User: This site on a cyanobacterial DUF4160 domain-containing protein mixes charged and greasy side chains along a helix. How does a nanobody cover the greasy ones without burying charges unpaired?

Target: MPEVTRFYGIVIKIFFADHPPPHFHAVYGEYNALVGIESLKIIEGDLPSRAEKMVIEWATLYQKELLNMWNSQEFNKLPPLK

Starting nanobody: QVQLQESGGGLVQPGGSLRLSCAASGFESEIVWLSWVRQAPGEGREWVSDILVVTDSTFYADSVKGRFTIARDNVKNTLYLLMDSLKSDDTAVYYCAREDSVADLDEDDYQHWGQGTQVTVSS

In silico complex, binder last:
Amino acid sequence: MPEVTRFYGIVIKIFFADHPPPHFHAVYGEYNALVGIESLKIIEGDLPSRAEKMVIEWATLYQKELLNMWNSQEFNKLPPLK
Amino acid sequence: QVQLQESGGGLVQPGGSLRLSCAASGFESEIVWLSWVRQAPGEGREWVSDILVVTDSTFYADSVKGRFTIARDNVKNTLYLLMDSLKSDDTAVYYCAREDSVADLDEDDYQHWGQGTQVTVSS
């Protein structure tokens, strides 16, 4: 399971050959959330509010790259949230 | 230059409703957080709610969840706070504020502040 990046205790993972819509996983401690790449919203699971804000801001900055990875099925690491 | 101007405050009875508005201009960043922060007399600032402009993702303090709604009109460049079921504890000056990074989202660390609008909930 490829790790795209991590920041502030949050791990971002993307699974190829996963179900539509395009999404990634955000893991923070015991929390696990699926985040839509196009919607930039949690579609399944839960995150504490501060972690969610960090994930949503990061995904906003890298939305094109995330969607490119999903569509091409080619993994690339991305920079962490600064 | 970023400019923030609040309006819509006033006197209401407990259980009443108000809609605050914040005219917001000068958005040049791809990442913009807009926030409502309040300050009661003699107290520190309390974060109320914020929204990430590009996604309309919204977040609320526990003290206001289910009673307040943050919203934005992209065409009018206006941030709103819809306040229902108001309590005396909601009496404060309400400020809209802006920040370009979640790492700096703290009521003491906002880049830009409005002038504030007074909300008074009298029993």

Model: We can compare variants with the reference, the best design so far. All structures and outcomes here are computed, not measured. Numbering is sequential along each chain, without an antibody scheme.

User: If built, would the V102K, A103N, L105Q variant beat the reference?

Model: Probably not; it is predicted to fall far short. In the reference's CDR3, V102 lies against target K53, M54 and E57, while the other two barely reach the target. The variant has no reliable pose, perhaps because lysine crowds target K53 with like charge.

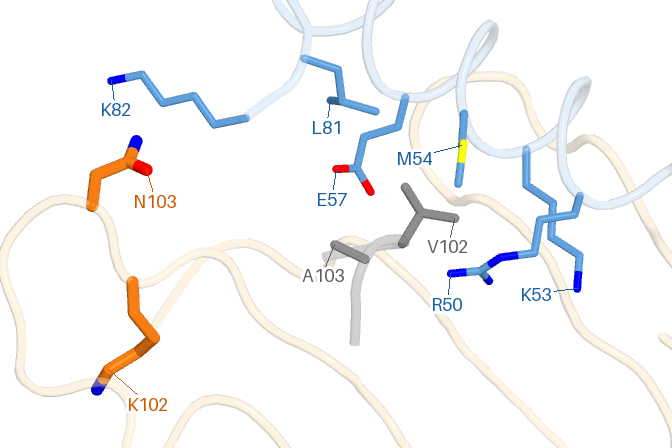
V102K and A103N overlaid on the reference pose near target K53, M54 and E57, with old side chains gray, new ones orange and target residues blue. Throughout, dashed lines are the polar contacts of just the one model drawn; the text goes by what most predictions agree on, which may be fewer bonds.

User: Does swapping in D50R, F59E, S101K and L105E change the hold?

Model: Yes, the predicted hold is far weaker, with no dependable pose. In CDR2, D50 forms a salt bridge with target K53, and F59 covers target S49, E52 and K53. Those two swaps could turn attraction into repulsion.

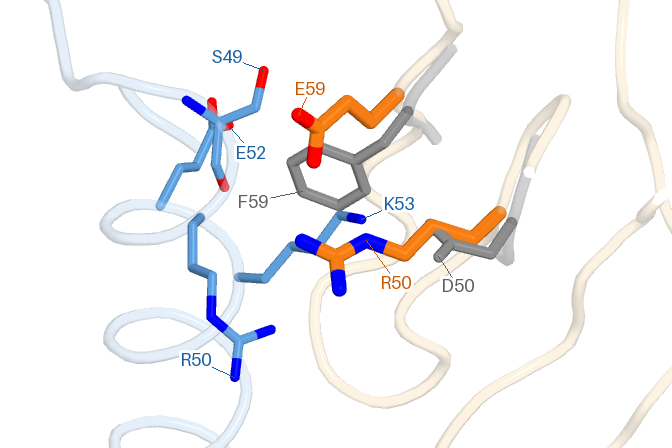
F59E and D50R overlaid near target S49, E52 and K53.

User: Stronger or weaker for W33G?

Model: Much weaker, by prediction. W33 in CDR1 rests on target K53 and hydrogen-bonds to target E57. Glycine has no side chain for either job, which likely explains why no clear pose emerges.

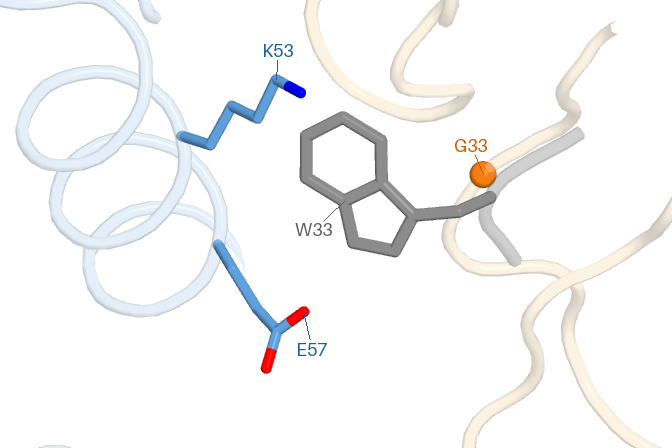
W33G overlaid near target K53 and E57.

User: What do D50E, L52W and V102D do to the complex?

Model: They are predicted to weaken it greatly, leaving the pose uncertain. V102D puts an acid beside target E57, and tryptophan may not fit where binder L52 meets target I56. No swap can be blamed individually.

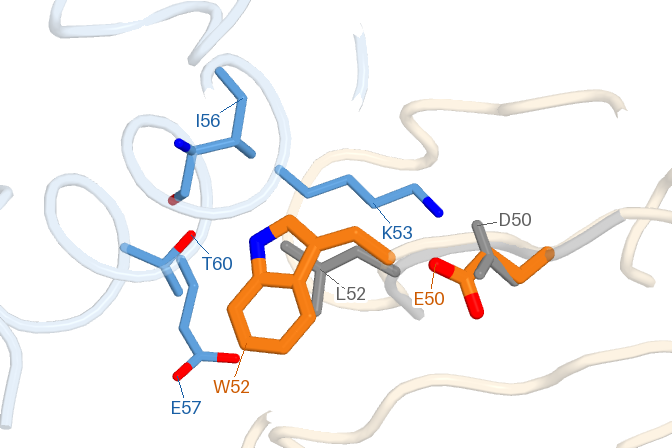
L52W and D50E overlaid near target K53 and I56.

User: Is the S57H variant a poorer binder?

Model: No, it is predicted to be better, and becomes the reference. This CDR2 serine only grazes the target. Histidine reaches target L40, K41 and I56 and hydrogen-bonds to the L40 backbone, apparently outweighing contacts lost by binder T55 and F59.

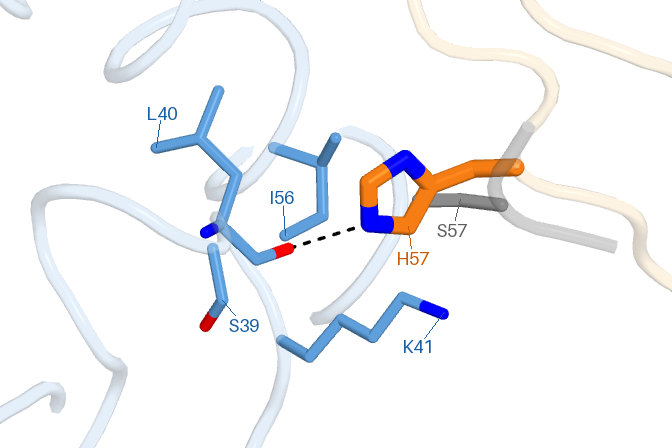
S57H beside target L40, K41 and I56.

User: Would a W33D, F59S, A103H variant beat the reference?

Model: Probably not; predicted binding is far worse, with no settled pose. Both rings lying against target K53 disappear, and the new aspartate may repel target E57.

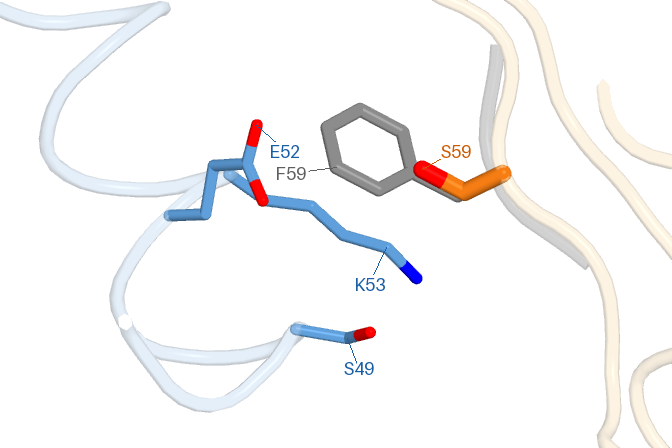
F59S overlaid near target S49, E52 and K53.

User: Is the hold any different with D106E, E107N and D109N?

Model: Not really; the prediction is about the same, so the reference stays. Binder residue 106 still lies against target R50 but moves its salt bridge from there to K53, plausibly an even trade. The other two have no lasting contact before or after.

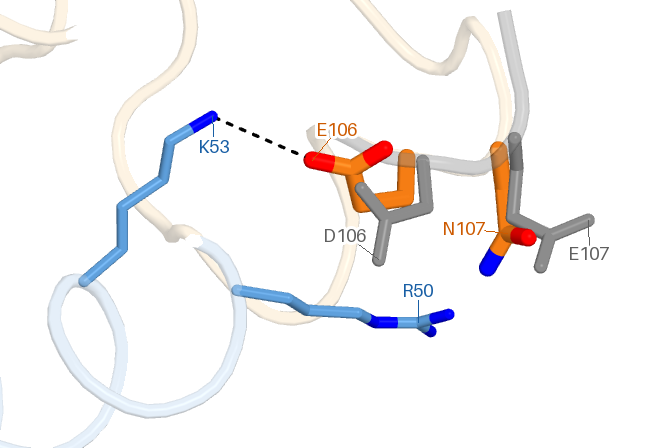
D106E and E107N with target R50 and K53.

User: Stronger or weaker for E30D, I31F and L52E?

Model: Far weaker in the prediction, with no trustworthy pose. Binder I31 sits on target E57, T60 and L61, while the other two make only glancing contact. L52E may be costly because it brings charge near greasy target I56.

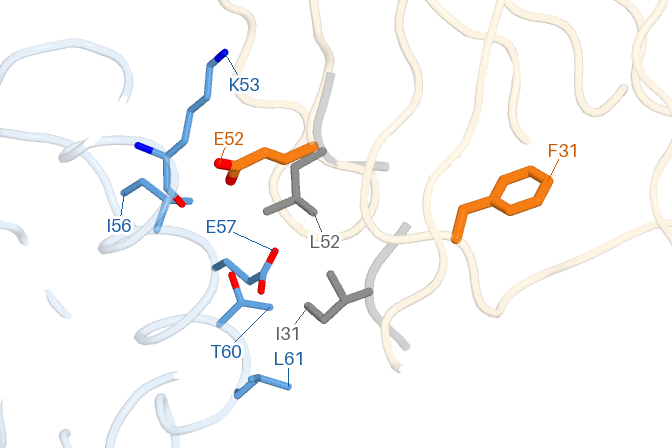
I31F and L52E overlaid near target I56, E57, T60 and L61.

User: What do I31F, A103T and D108Y do to the complex?

Model: They are predicted to strengthen it, and all carry forward. Binder F31 covers the same residues as isoleucine, T103 stays marginal, and Y108 gains contact with target R50, a good partner for an aromatic ring. Binder H57 and F59 also gain contacts. Credit cannot be divided, but I31F alone probably does not explain the previous loss.

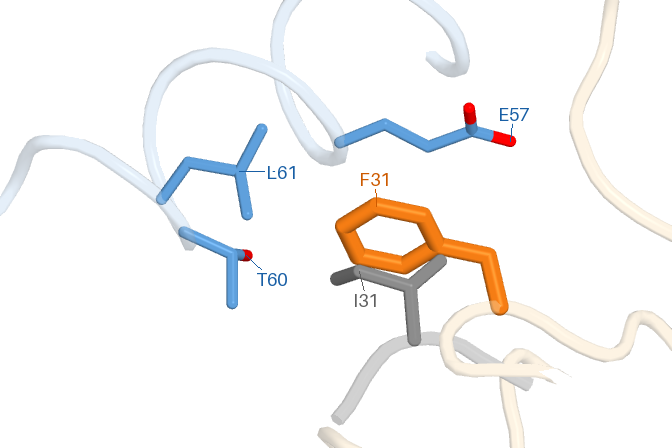
I31F beside target E57, T60 and L61.

User: Is the S101G, L105V, Y108Q variant a poorer binder?

Model: Yes, it is predicted to be far poorer. Binder L105 nestles among target Y8, Y28, R50, A51 and M54. The shorter valine keeps none of these contacts, and Q108 lets go of target R50, suggesting that CDR3 loses its anchorage.

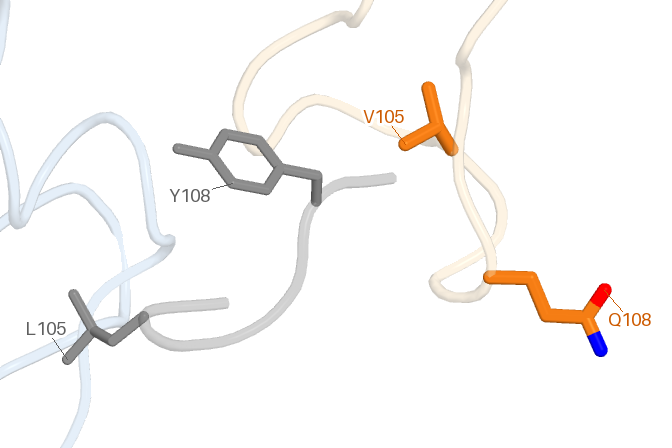
L105V and Y108Q, with the reference laid onto the variant's pose.

User: Would W33N, F59M and T103N together outdo the reference?

Model: Probably not; they are expected to fall far short, and the pose is unresolved. Asparagine and methionine presumably cannot replace the broad rings of binder W33 and F59 around target K53.

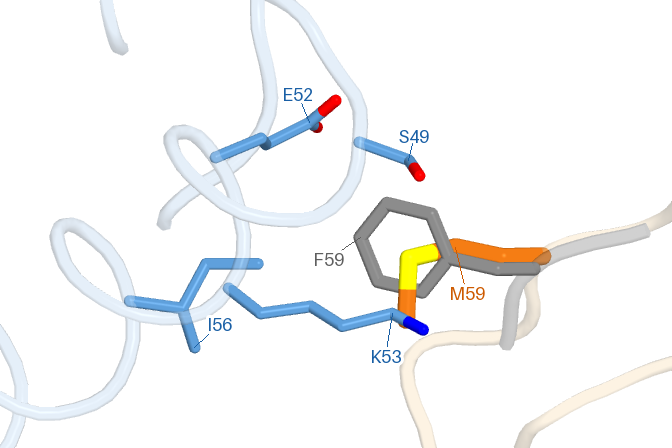
F59M overlaid near target S49, E52, K53 and I56.

User: Does F31R change the hold?

Model: Yes, the modelled hold drops sharply. Arginine gains a salt bridge to target E57 and a hydrogen bond to the target K82 backbone, but abandons target T60 and L61. Those polar links apparently cannot repay the lost packing.

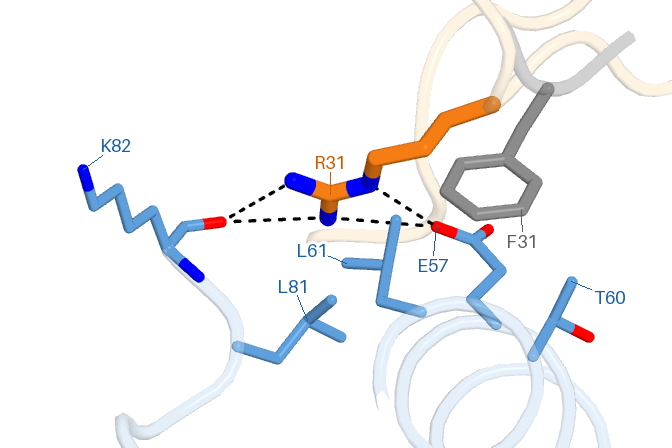
F31R with target E57, T60, L61, L81 and K82.

User: Stronger or weaker for E30D, D104S, Y110F and Q111N?

Model: Stronger, by prediction, making this the reference. The contacts do not explain why. Binder residue 104 keeps its backbone hydrogen bond to target R50, the other new residues make no steady contact, and binder H57 loses a hydrogen bond to target S39.

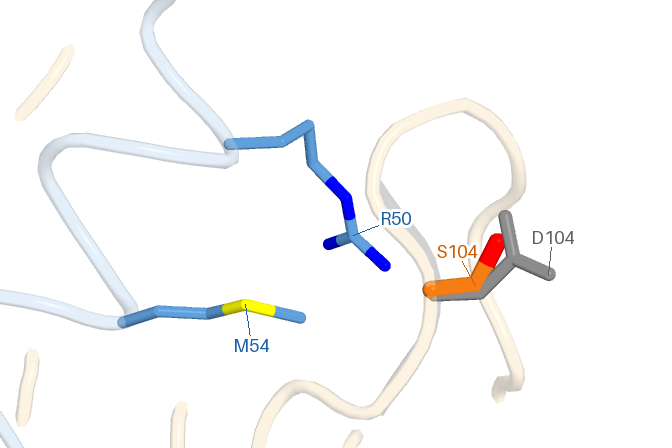
D104S with target R50 and M54.

User: How do H57F, E99W and S101R affect the complex?

Model: They greatly weaken it in the prediction, and no convincing pose remains. Phenylalanine cannot make histidine's hydrogen bond to target L40, and E99W removes a salt bridge to target R50. Either loss could matter.

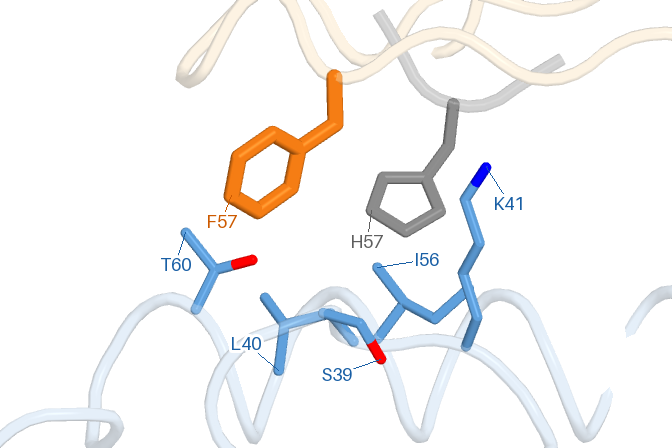
H57F with target S39, L40, K41 and I56.

User: Is the L52F, D56G, D106E variant a poorer binder?

Model: No, it is predicted to bind better and becomes the reference. Binder L52 only brushes target I56, whereas F52 lies across I56, E57 and T60. That fuller coverage is a plausible cause, though binder G56 and E106 could contribute without steady contacts.

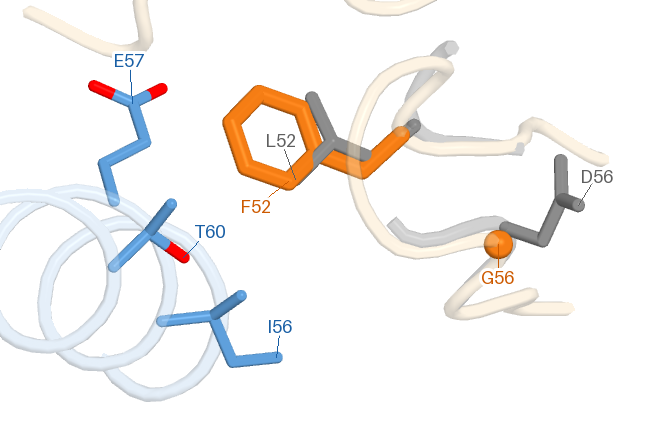
L52F and D56G with target I56, E57 and T60.

User: If built, would the W33E, D50W, L105D variant beat the reference?

Model: Probably not; computed binding is far worse, without a credible pose. The tryptophan on target E57 and the salt bridge to target K53 both go, and an acid likely suits the patch around target Y28 and M54 poorly.

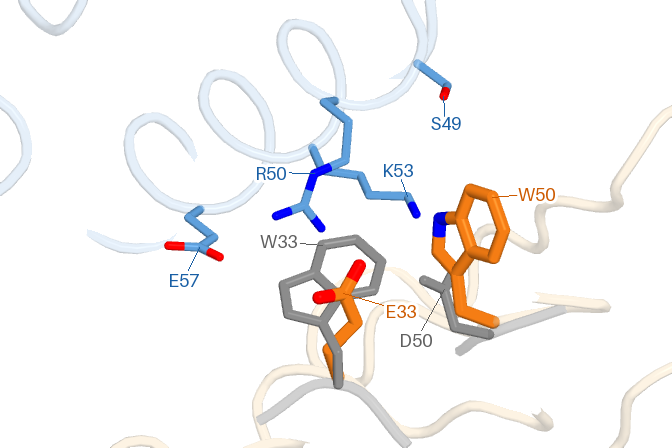
W33E and D50W overlaid near target K53 and E57.

User: Do F31Y, F59Q and S101H alter the hold?

Model: Yes, the predicted hold is weaker. Binder Y31 keeps its packing and adds a hydrogen bond to the target E57 backbone. However, Q59 loses target I56, and H101 loses serine's hydrogen bond to target E57, which may outweigh the gains.

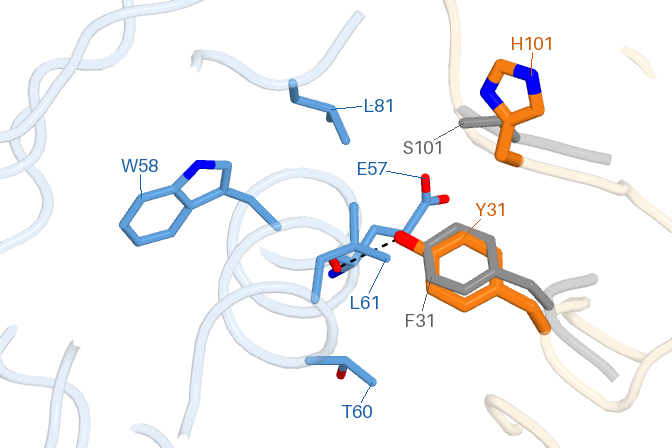
F31Y and S101H with target E57, T60 and L61.

User: Which design comes out best overall?

Model: It carries E30D, I31F, L52F, D56G, S57H, A103T, D104S, D106E, D108Y, Y110F and Q111N. Its interface is confidently modelled, and it is predicted to bind far better than the start.

Final nanobody: QVQLQESGGGLVQPGGSLRLSCAASGFESDFVWLSWVRQAPGEGREWVSDIFVVTGHTFYADSVKGRFTIARDNVKNTLYLLMDSLKSDDTAVYYCAREDSVTSLEEYDFNHWGQGTQVTVSS

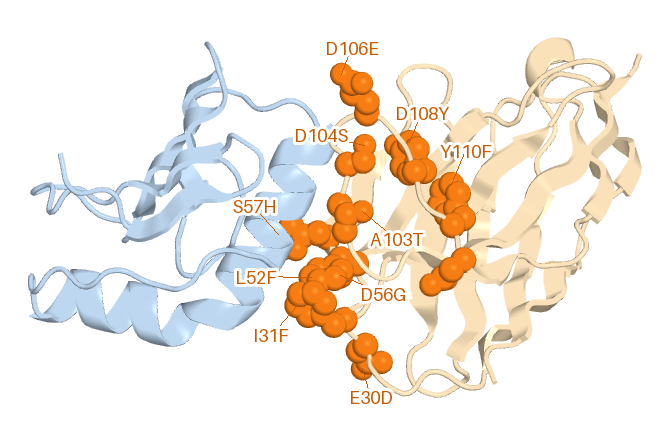
The final complex, with the target pale blue, the binder pale orange and changed side chains as orange spheres.

User: What does this target want from a binder?

Model: The predictions favor aromatic rings along the helix, with partners for its charges. Binder W33 spans target K53 and E57, acidic D50 pairs with that lysine, and F31, F52 and F59 cover the neighboring surface. Binder H57 adds a ring that can hydrogen-bond to the target L40 backbone.

In CDR3, they favor nonpolar V102 and L105 against target M54, a small hydrogen-bonding S101 by target E57, and E99 and Y108 around target R50. Most of these preferences are inferred from grouped swaps.

They disfavor removing the rings at binder 33 and 59, shortening L105, or putting charge at binder 31, 52, 102 or 105. An added salt bridge or hydrogen bond need not make up for lost packing.